Scientist: What is the target, and where does the binder sit?

Colleague: It is a DUF7698 domain-containing protein from Actinomycetes, possibly just one domain of it. The binder, a nanobody, is modelled against a site made mostly of loops, with a helix alongside.

Scientist: Here is the target sequence: MNTIEALETQVACRTQTSHRAVLTAYMDTQKADNELLDFFGVIFDADIPAIITELKELGIGEFTISVGQTDMATLLWSFAEHGAAVNGLVKVKSAYVDWTTGEHPMVPAFHLTIT

And here is the starting nanobody: QVQLVESGGGPVEAGGSLRLSCAASGRTFSIAAFAWFRQAPGKEREFLSVLFWNIDYISIADSVKGRFTMSRDPAKITVYLQMNGLKPEDTAVYYCAAALGARGLTPEEQKKRLDWGQGTQVTVSS

The two are predicted to dock like this:
């Protein structure tokens, strides 16, 4: 079962917004061809515990967050409180497509690990 | 449900400069990108530049690179087009556009879903 199929199968067991965030991250990551799962869309603080739980169930121990939210410090703090700490800053391919080159621009992202 | 208002157009002498502004109002939280286009009489609308708001990433068309630059003021939800070294062939109506979705979309898909401003006339005399 591929990862997208697994997420779809488990919809009834999770909050709708947290599961949608993980599914969206997989779809965006696949389209941008990133090596690690990247969260580009807005993440709600209340979803973080369920997101981490789902990532653990999927066997994911590391991921990135590339979108700039106005509440990034609070967001990263909340991830750390629930077992996903920031390791550093990396560059990843954005889910956006440059209209001139047709390529995904490289953007800064936070690299997180689940402990 | 996004309104875009361009300003800053007008007559200018060849070699001169103009700065166009595009102010957004309404449901601006949904804007993923702003773009500038222009359309000369009898010609197709030409892409000039795009700014992806959330990542502050700017791409400028090769035809105007080096003469035109794009920028933003986040506090005013406003983007600018600085046009330097203007030539008579730059005479056109300049349009601001907003893309409400950009994530995972091709440029062609994004261009089909643009909200447009009314345009501002730029006229460059010899």
């Amino acid at each position: 079962m591929n990862t997208i199929e697994a997420l779809e199968t488990q919809v009834a067991c999770r909050t709708q917004t947290s599961h949608r965030a993980v599914l969206t991250a997989y779809m965006d990551t696949q389209k941008a061809d990133n090596e690690l799962l990247d969260f580009f869309g807005v993440i709600f603080d209340a979803d973080i515990p369920a997101i981490i739980t789902e990532l653990k169930e999927l066997g994911i121990g590391e991921f990135t967050i590339s979108v700039g939210q106005t509440d990034m410090a609070t967001l990263l703090w909340s991830f750390a409180e629930h077992g996903a700490a920031v390791n550093g800053l990396v560059k990843v391919k954005s889910a956006y497509v440059d209209w001139t080159t047709g390529e995904h621009p490289m953007v800064p992202a936070f690299h997180l690990t689940i402990t | 449900q996004v309104q875009l208002v361009e300003s800053g157009g007008g007559p200018v002498e060849a070699g001169g400069s103009l700065r166009l502004s595009c102010a957004a109002s309404g449901r601006t939280f949904s804007i993923a990108a702003f773009a500038w286009f222009r359309q000369a009489p009898g010609k197709e609308r030409e892409f000039l530049s795009v700014l992806f708001w959330n990542i502050d990433y700017i791409s400028i068309a090769d035809s105007v690179k080096g003469r035109f630059t794009m920028s933003r003021d986040p506090a005013k939800i406003t983007v600018y087009l600085q046009m330097n070294g203007l030539k008579p062939e730059d005479t056109a109506v300049y349009y601001c556009a907003a893309a409400l979705g950009a994530r995972g979309l091709t440029p062609e898909e994004q261009k089909k879903r643009l909200d447009w401003g009314q345009g501002t006339q730029v006229t460059v005399s010899s």

Colleague: We number sequentially along each chain, not by an antibody scheme. All structures and binding effects here are computed predictions, not measurements. Each mutant is compared with the parent sequence, the best design up to that point.

Scientist: If we make L105R in the binder's CDR3, do we lose affinity?

Colleague: No, predicted affinity is about the same. L105 only grazes target V97, and arginine finds no steady partner, so this side chain probably contributes little. The parent sequence stays.

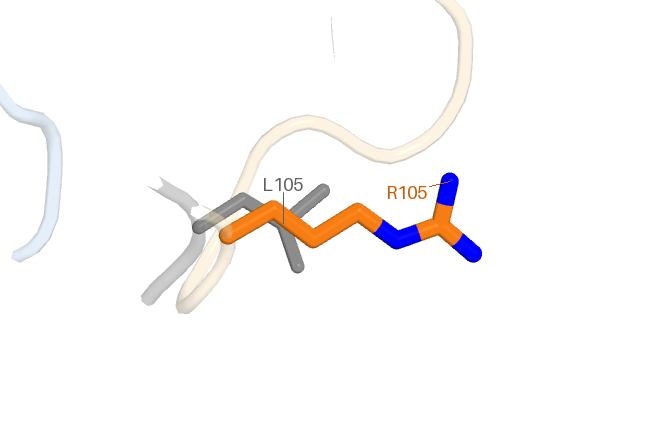
L105R, with the old side chain gray and the new one orange; target residues, blue in close-ups, are too distant to appear. Dashes in these pictures mark polar contacts in a single prediction; only those that persist from model to model count as bonds in the text.

Scientist: Would Y57L in CDR2, with Q110W in CDR3, hurt how this binder sticks?

Colleague: Yes, it's predicted to hurt badly. Y57 hydrogen-bonds to target D98 and rests against D98 and P105, while Q110 hydrogen-bonds to target W99 and lies against it. The mutant cannot be placed reliably. Leucine lacks tyrosine's hydroxyl and tryptophan is much bulkier than glutamine, so either could be responsible.

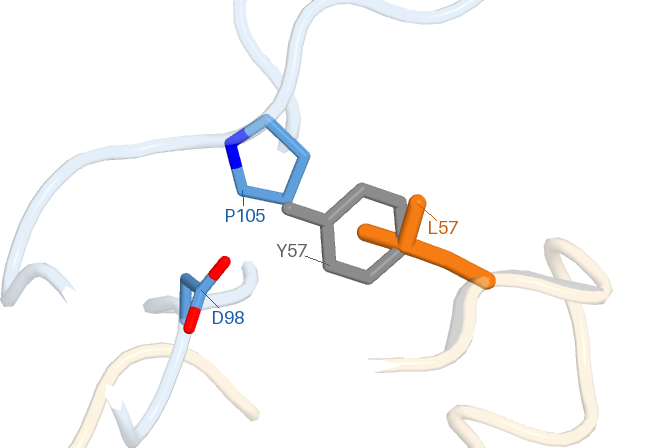
Y57L near target D98 and P105, with the mutant laid onto the parent's pose.

Scientist: Would you keep the CDR2 mutant I55L or drop it?

Colleague: Drop it; predicted binding suffers greatly. I55 nestles against target F40, Y96 and V107, whereas the mutant's placement is uncertain. Leucine is similarly hydrophobic but branches farther from the backbone, which suggests that this patch is selective about shape.

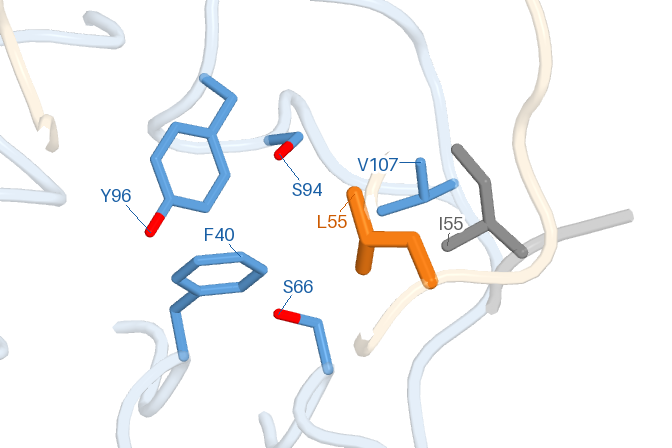
I55L among target F40, S66, S94, Y96 and V107.

Scientist: Could you help me understand how P107R in CDR3 affects recognition of the target?

Colleague: Modelled recognition suffers severely. P107 lies against target V97 and W99, and with arginine no dependable arrangement emerges. Proline offers a compact nonpolar ring and restrains the backbone; a long, charged side chain probably sacrifices both advantages.

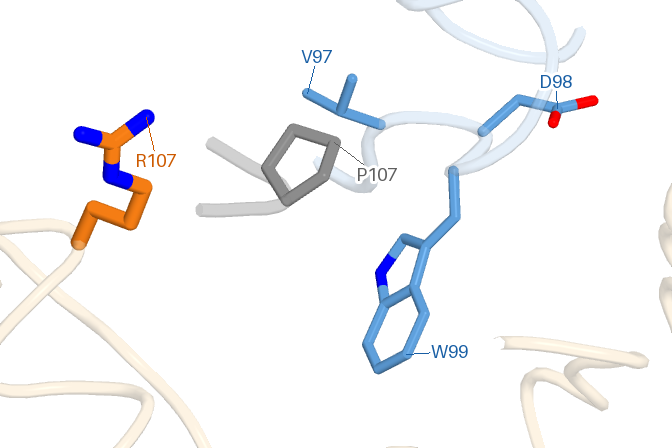
P107R near target V97, D98 and W99, with the mutant laid onto the parent's pose.

Scientist: Explain briefly how L105I with K111M, both in CDR3, changes binding.

Colleague: It erodes predicted binding. L105 only brushes target V97, while K111 leans on target W99; their replacements' contacts are unclear. Lysine's positive charge can suit an aromatic ring, and methionine lacks that charge, but neither substitution is isolated here.

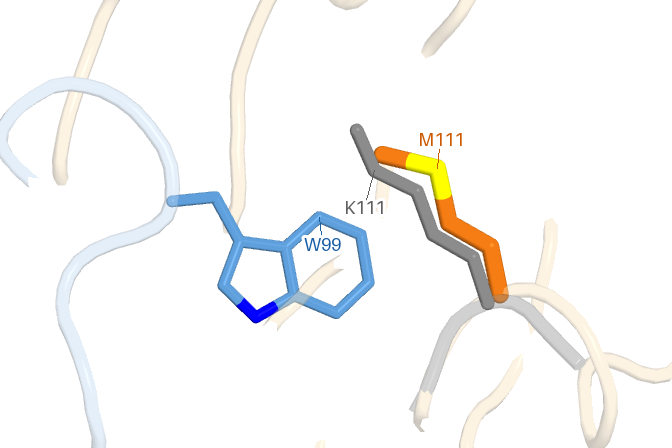
K111M beside target W99.

Scientist: Would you expect I55L in CDR2, with L105E in CDR3, to loosen the binder's hold?

Colleague: Yes, the modelled hold loosens sharply. The mutant has no trustworthy placement. I55L alone already does comparable damage, presumably by disturbing the fit against target F40, Y96 and V107. Glutamate at the peripheral binder position 105 doesn't rescue it.

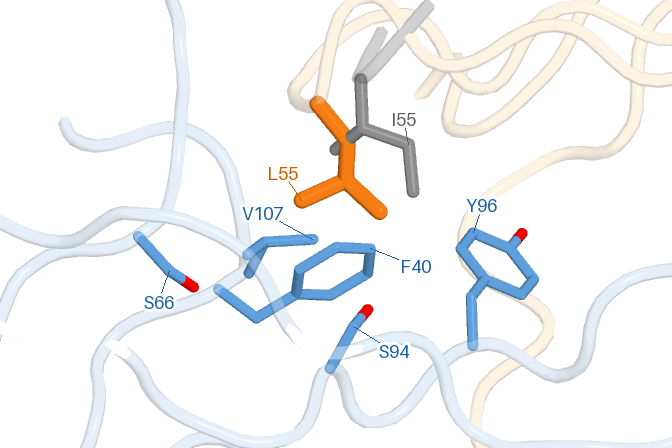
I55L in the double mutant, with target F40, S66, S94, Y96 and V107.

Scientist: If we make R103Y in CDR3, do we lose affinity?

Colleague: Yes, predicted affinity falls steeply. R103 forms a salt bridge with target D28 and presses against target F40. Tyrosine's contacts are uncertain, but a neutral ring cannot replace that charge pairing, which may explain the loss.

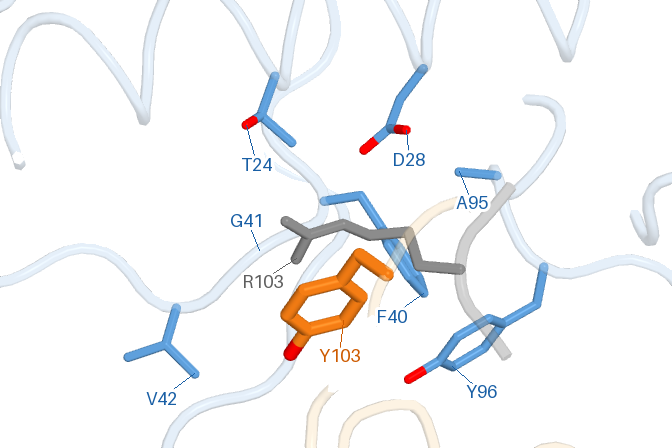
R103Y with nearby target residues, including D28, F40, A95 and Y96.

Scientist: Would R103N at the same position hurt binding?

Colleague: Yes, it's predicted to hurt, so the starting design remains the parent sequence. No convincing complex emerges. Asparagine is polar but short and uncharged; together with the tyrosine result, this suggests that arginine's charge and reach toward target D28 matter.

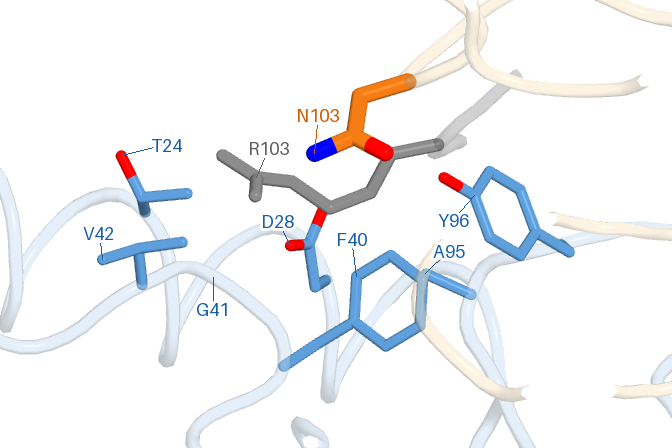
R103N with nearby target residues, including D28, F40, A95 and Y96.

Scientist: Would you keep or drop N54E in CDR2?

Colleague: Keep it; predicted binding improves, making this the parent sequence. Glutamate preserves asparagine's hydrogen bond to target Y96 and also reaches target F40, plausibly thanks to its extra methylene. Elsewhere, binder I55 gains contact with target P105, and binder R103 hydrogen-bonds to the backbone of target F40, while binder L114 loses its packing against target W99.

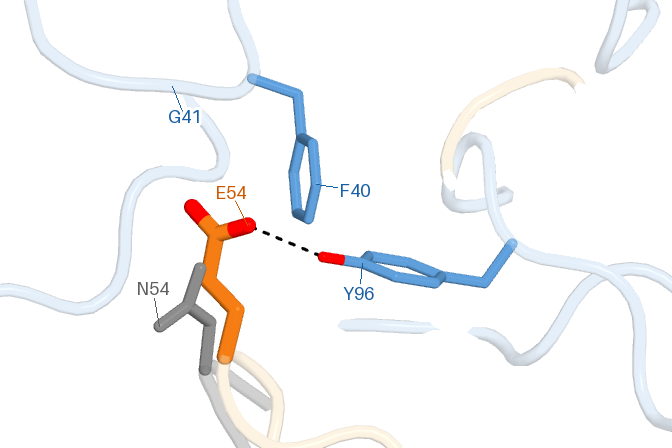
N54E beside target F40, G41 and Y96.

Scientist: I wonder what G104I in CDR3 does to recognition.

Colleague: Predicted recognition looks essentially the same, so the parent sequence stays. G104 uses its backbone to hydrogen-bond to target K31 and to the backbone of target A95. Isoleucine keeps the first bond and adds packing against target M27 and K31, but loses the second. Binder F52 and E54 gain packing against target D98 and Y96 respectively, while binder A102 leaves Y96. The gains and losses may cancel.

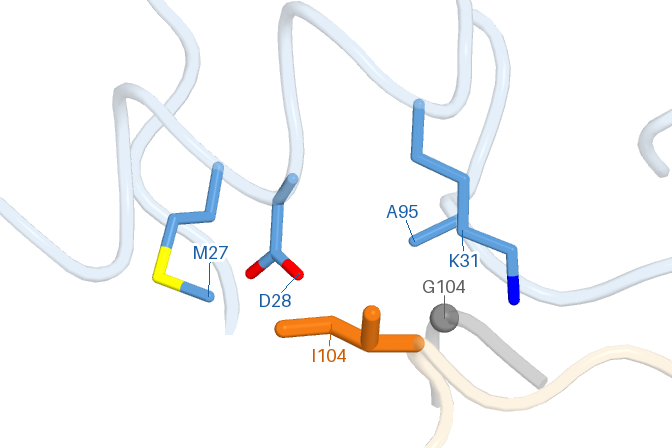
G104I beside target M27, D28, K31 and A95.

Scientist: How does A33L in CDR1, together with G104I, change binding?

Colleague: It boosts predicted binding, and both substitutions enter the parent sequence. A33 has no steady contact, but the longer leucine reaches target W99. I104 again lies against target M27 and K31, and binder L105 gains a backbone hydrogen bond to K31. Binder A102 and Q110 lose packing against target Y96 and W99 respectively, and binder R103 loses its bond to the backbone of target F40. Since G104I alone is neutral, leucine's hydrophobic contact probably makes the difference, though it may need I104 alongside it.

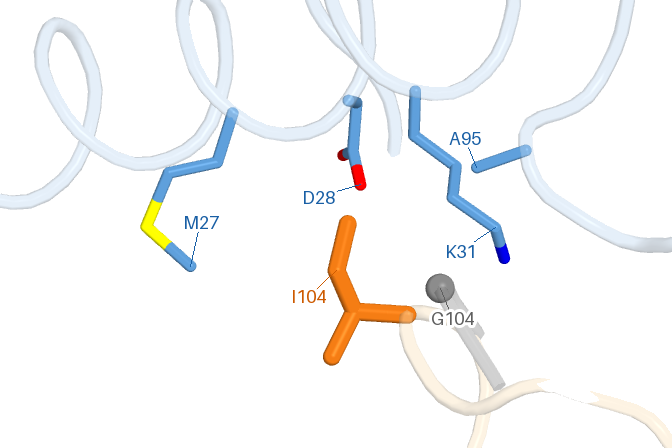
G104I in the double mutant, with target M27, D28, K31 and A95.

Scientist: Would you expect I104Y with L114G, both in CDR3, to loosen the hold?

Colleague: Yes, it is expected to loosen greatly. I104 fits against target M27 and K31, while L114 just skims target W99; the mutant's geometry is unresolved. Tyrosine may be too bulky beside the target helix, or glycine may make CDR3 too flexible.

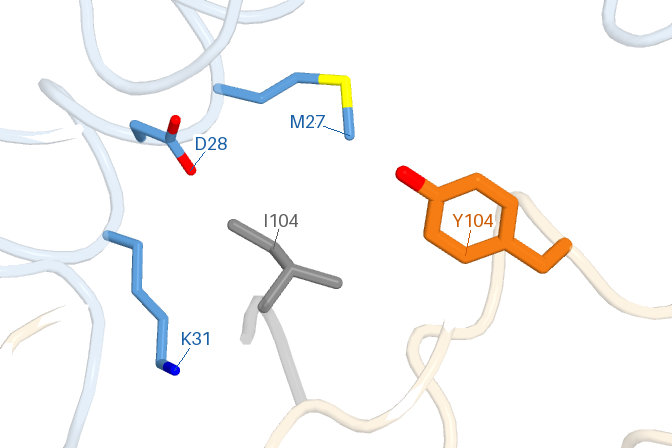
I104Y near target M27, D28 and K31, with the mutant laid onto the parent's pose.

Scientist: If we make F52W and I55Y in CDR2, do we lose affinity?

Colleague: Yes, computed affinity drops a long way. F52 sits against target Y96, V97 and W99, and I55 against target F40, Y96, P105 and V107. The new contacts cannot be assigned confidently. Both replacements are larger and could crowd this snug region, so neither takes the blame alone.

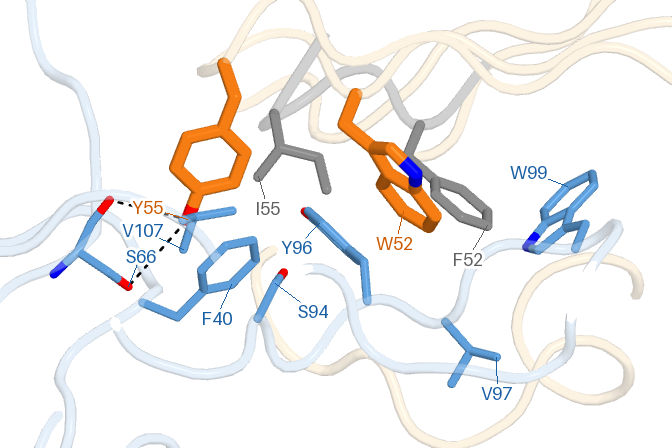
F52W and I55Y among target residues including F40, Y96, V97, W99 and V107.

Scientist: Would A32W in CDR1, with Q110F in CDR3, hurt how the binder sticks?

Colleague: Yes, it's predicted to hurt a great deal. A32 tucks against target Y96, and Q110 hydrogen-bonds to target W99. With no reliable placement for the mutant, we can only infer that tryptophan overfills alanine's space, or that phenylalanine's inability to make that bond is costly.

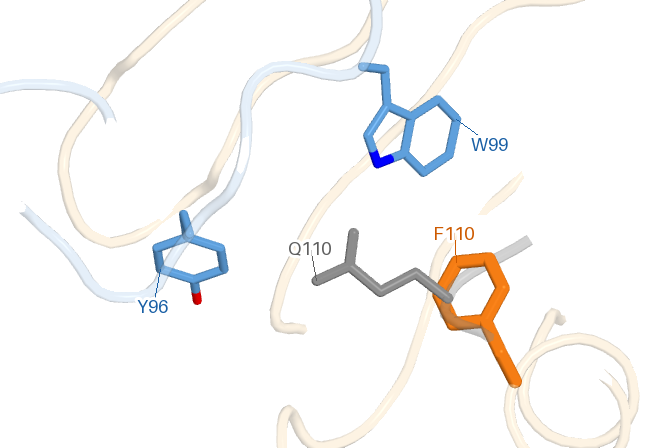
Q110F near target Y96 and W99, with the mutant laid onto the parent's pose.

Scientist: Would you keep or drop the mutant combining E54A in CDR2 with R103Y in CDR3?

Colleague: Drop it; predicted binding suffers heavily. Alanine loses E54's hydrogen bond to target Y96 and merely grazes target F40, V67 and Y96. Tyrosine gives up R103's salt bridge to target D28 and its packing against F40, A95 and Y96, meeting target L7 and V11 instead. Binder L105 trades target K31 for I4, and binder I55 and I104 lose target P105 and M27 respectively, suggesting a shifted pose. R103Y is already damaging in the starting design, so E54A's share is unknown.

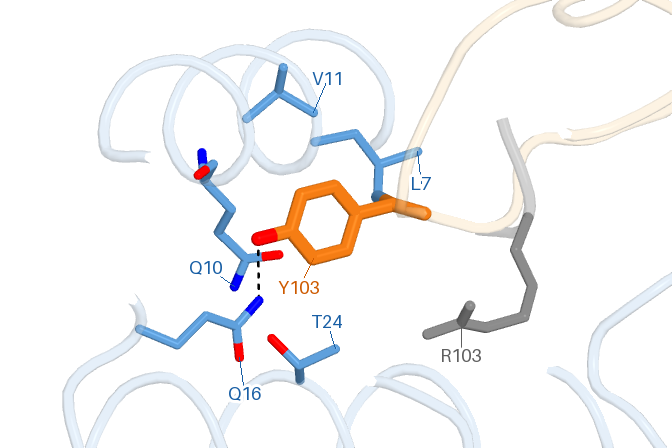
R103Y near target L7, Q10, V11, Q16 and T24, with the parent binder laid onto the mutant's pose.

Scientist: Which design comes out best overall?

Colleague: The one carrying A33L, N54E and G104I. It is predicted to bind far better than the start, with moderate confidence in its interface. Its sequence is: QVQLVESGGGPVEAGGSLRLSCAASGRTFSIALFAWFRQAPGKEREFLSVLFWEIDYISIADSVKGRFTMSRDPAKITVYLQMNGLKPEDTAVYYCAAALGARILTPEEQKKRLDWGQGTQVTVSS

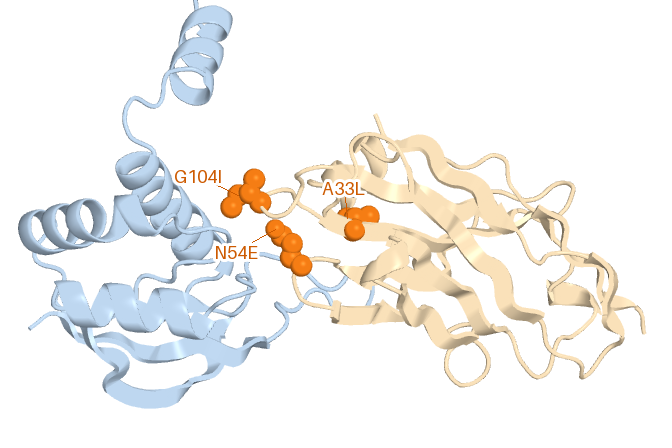
The final complex, with the target pale blue, the binder pale orange and the substituted side chains as orange spheres.

Scientist: So what does this target want from a binder?

Colleague: The predictions favor a largely hydrophobic cradle around target W99, formed by binder L33, A35, F37, F47, V50, F52 and P107, with K111 alongside and Q110 supplying a hydrogen bond. Around target F40 and Y96, they favor glutamate at binder position 54 and isoleucine's particular shape at 55. Binder R103 supplies a long, positive partner for target D28, while binder Y57 and S59 offer hydrogen bonds to target D98. There is some latitude at binder position 104, which accepts glycine or isoleucine, and at 105, which accepts leucine or arginine.

They disfavor neutral replacements for R103, leucine at 55 and arginine at 107. New or larger aromatic side chains at binder positions 32, 52, 55, 104 and 110 also look risky, though that evidence comes only from paired substitutions.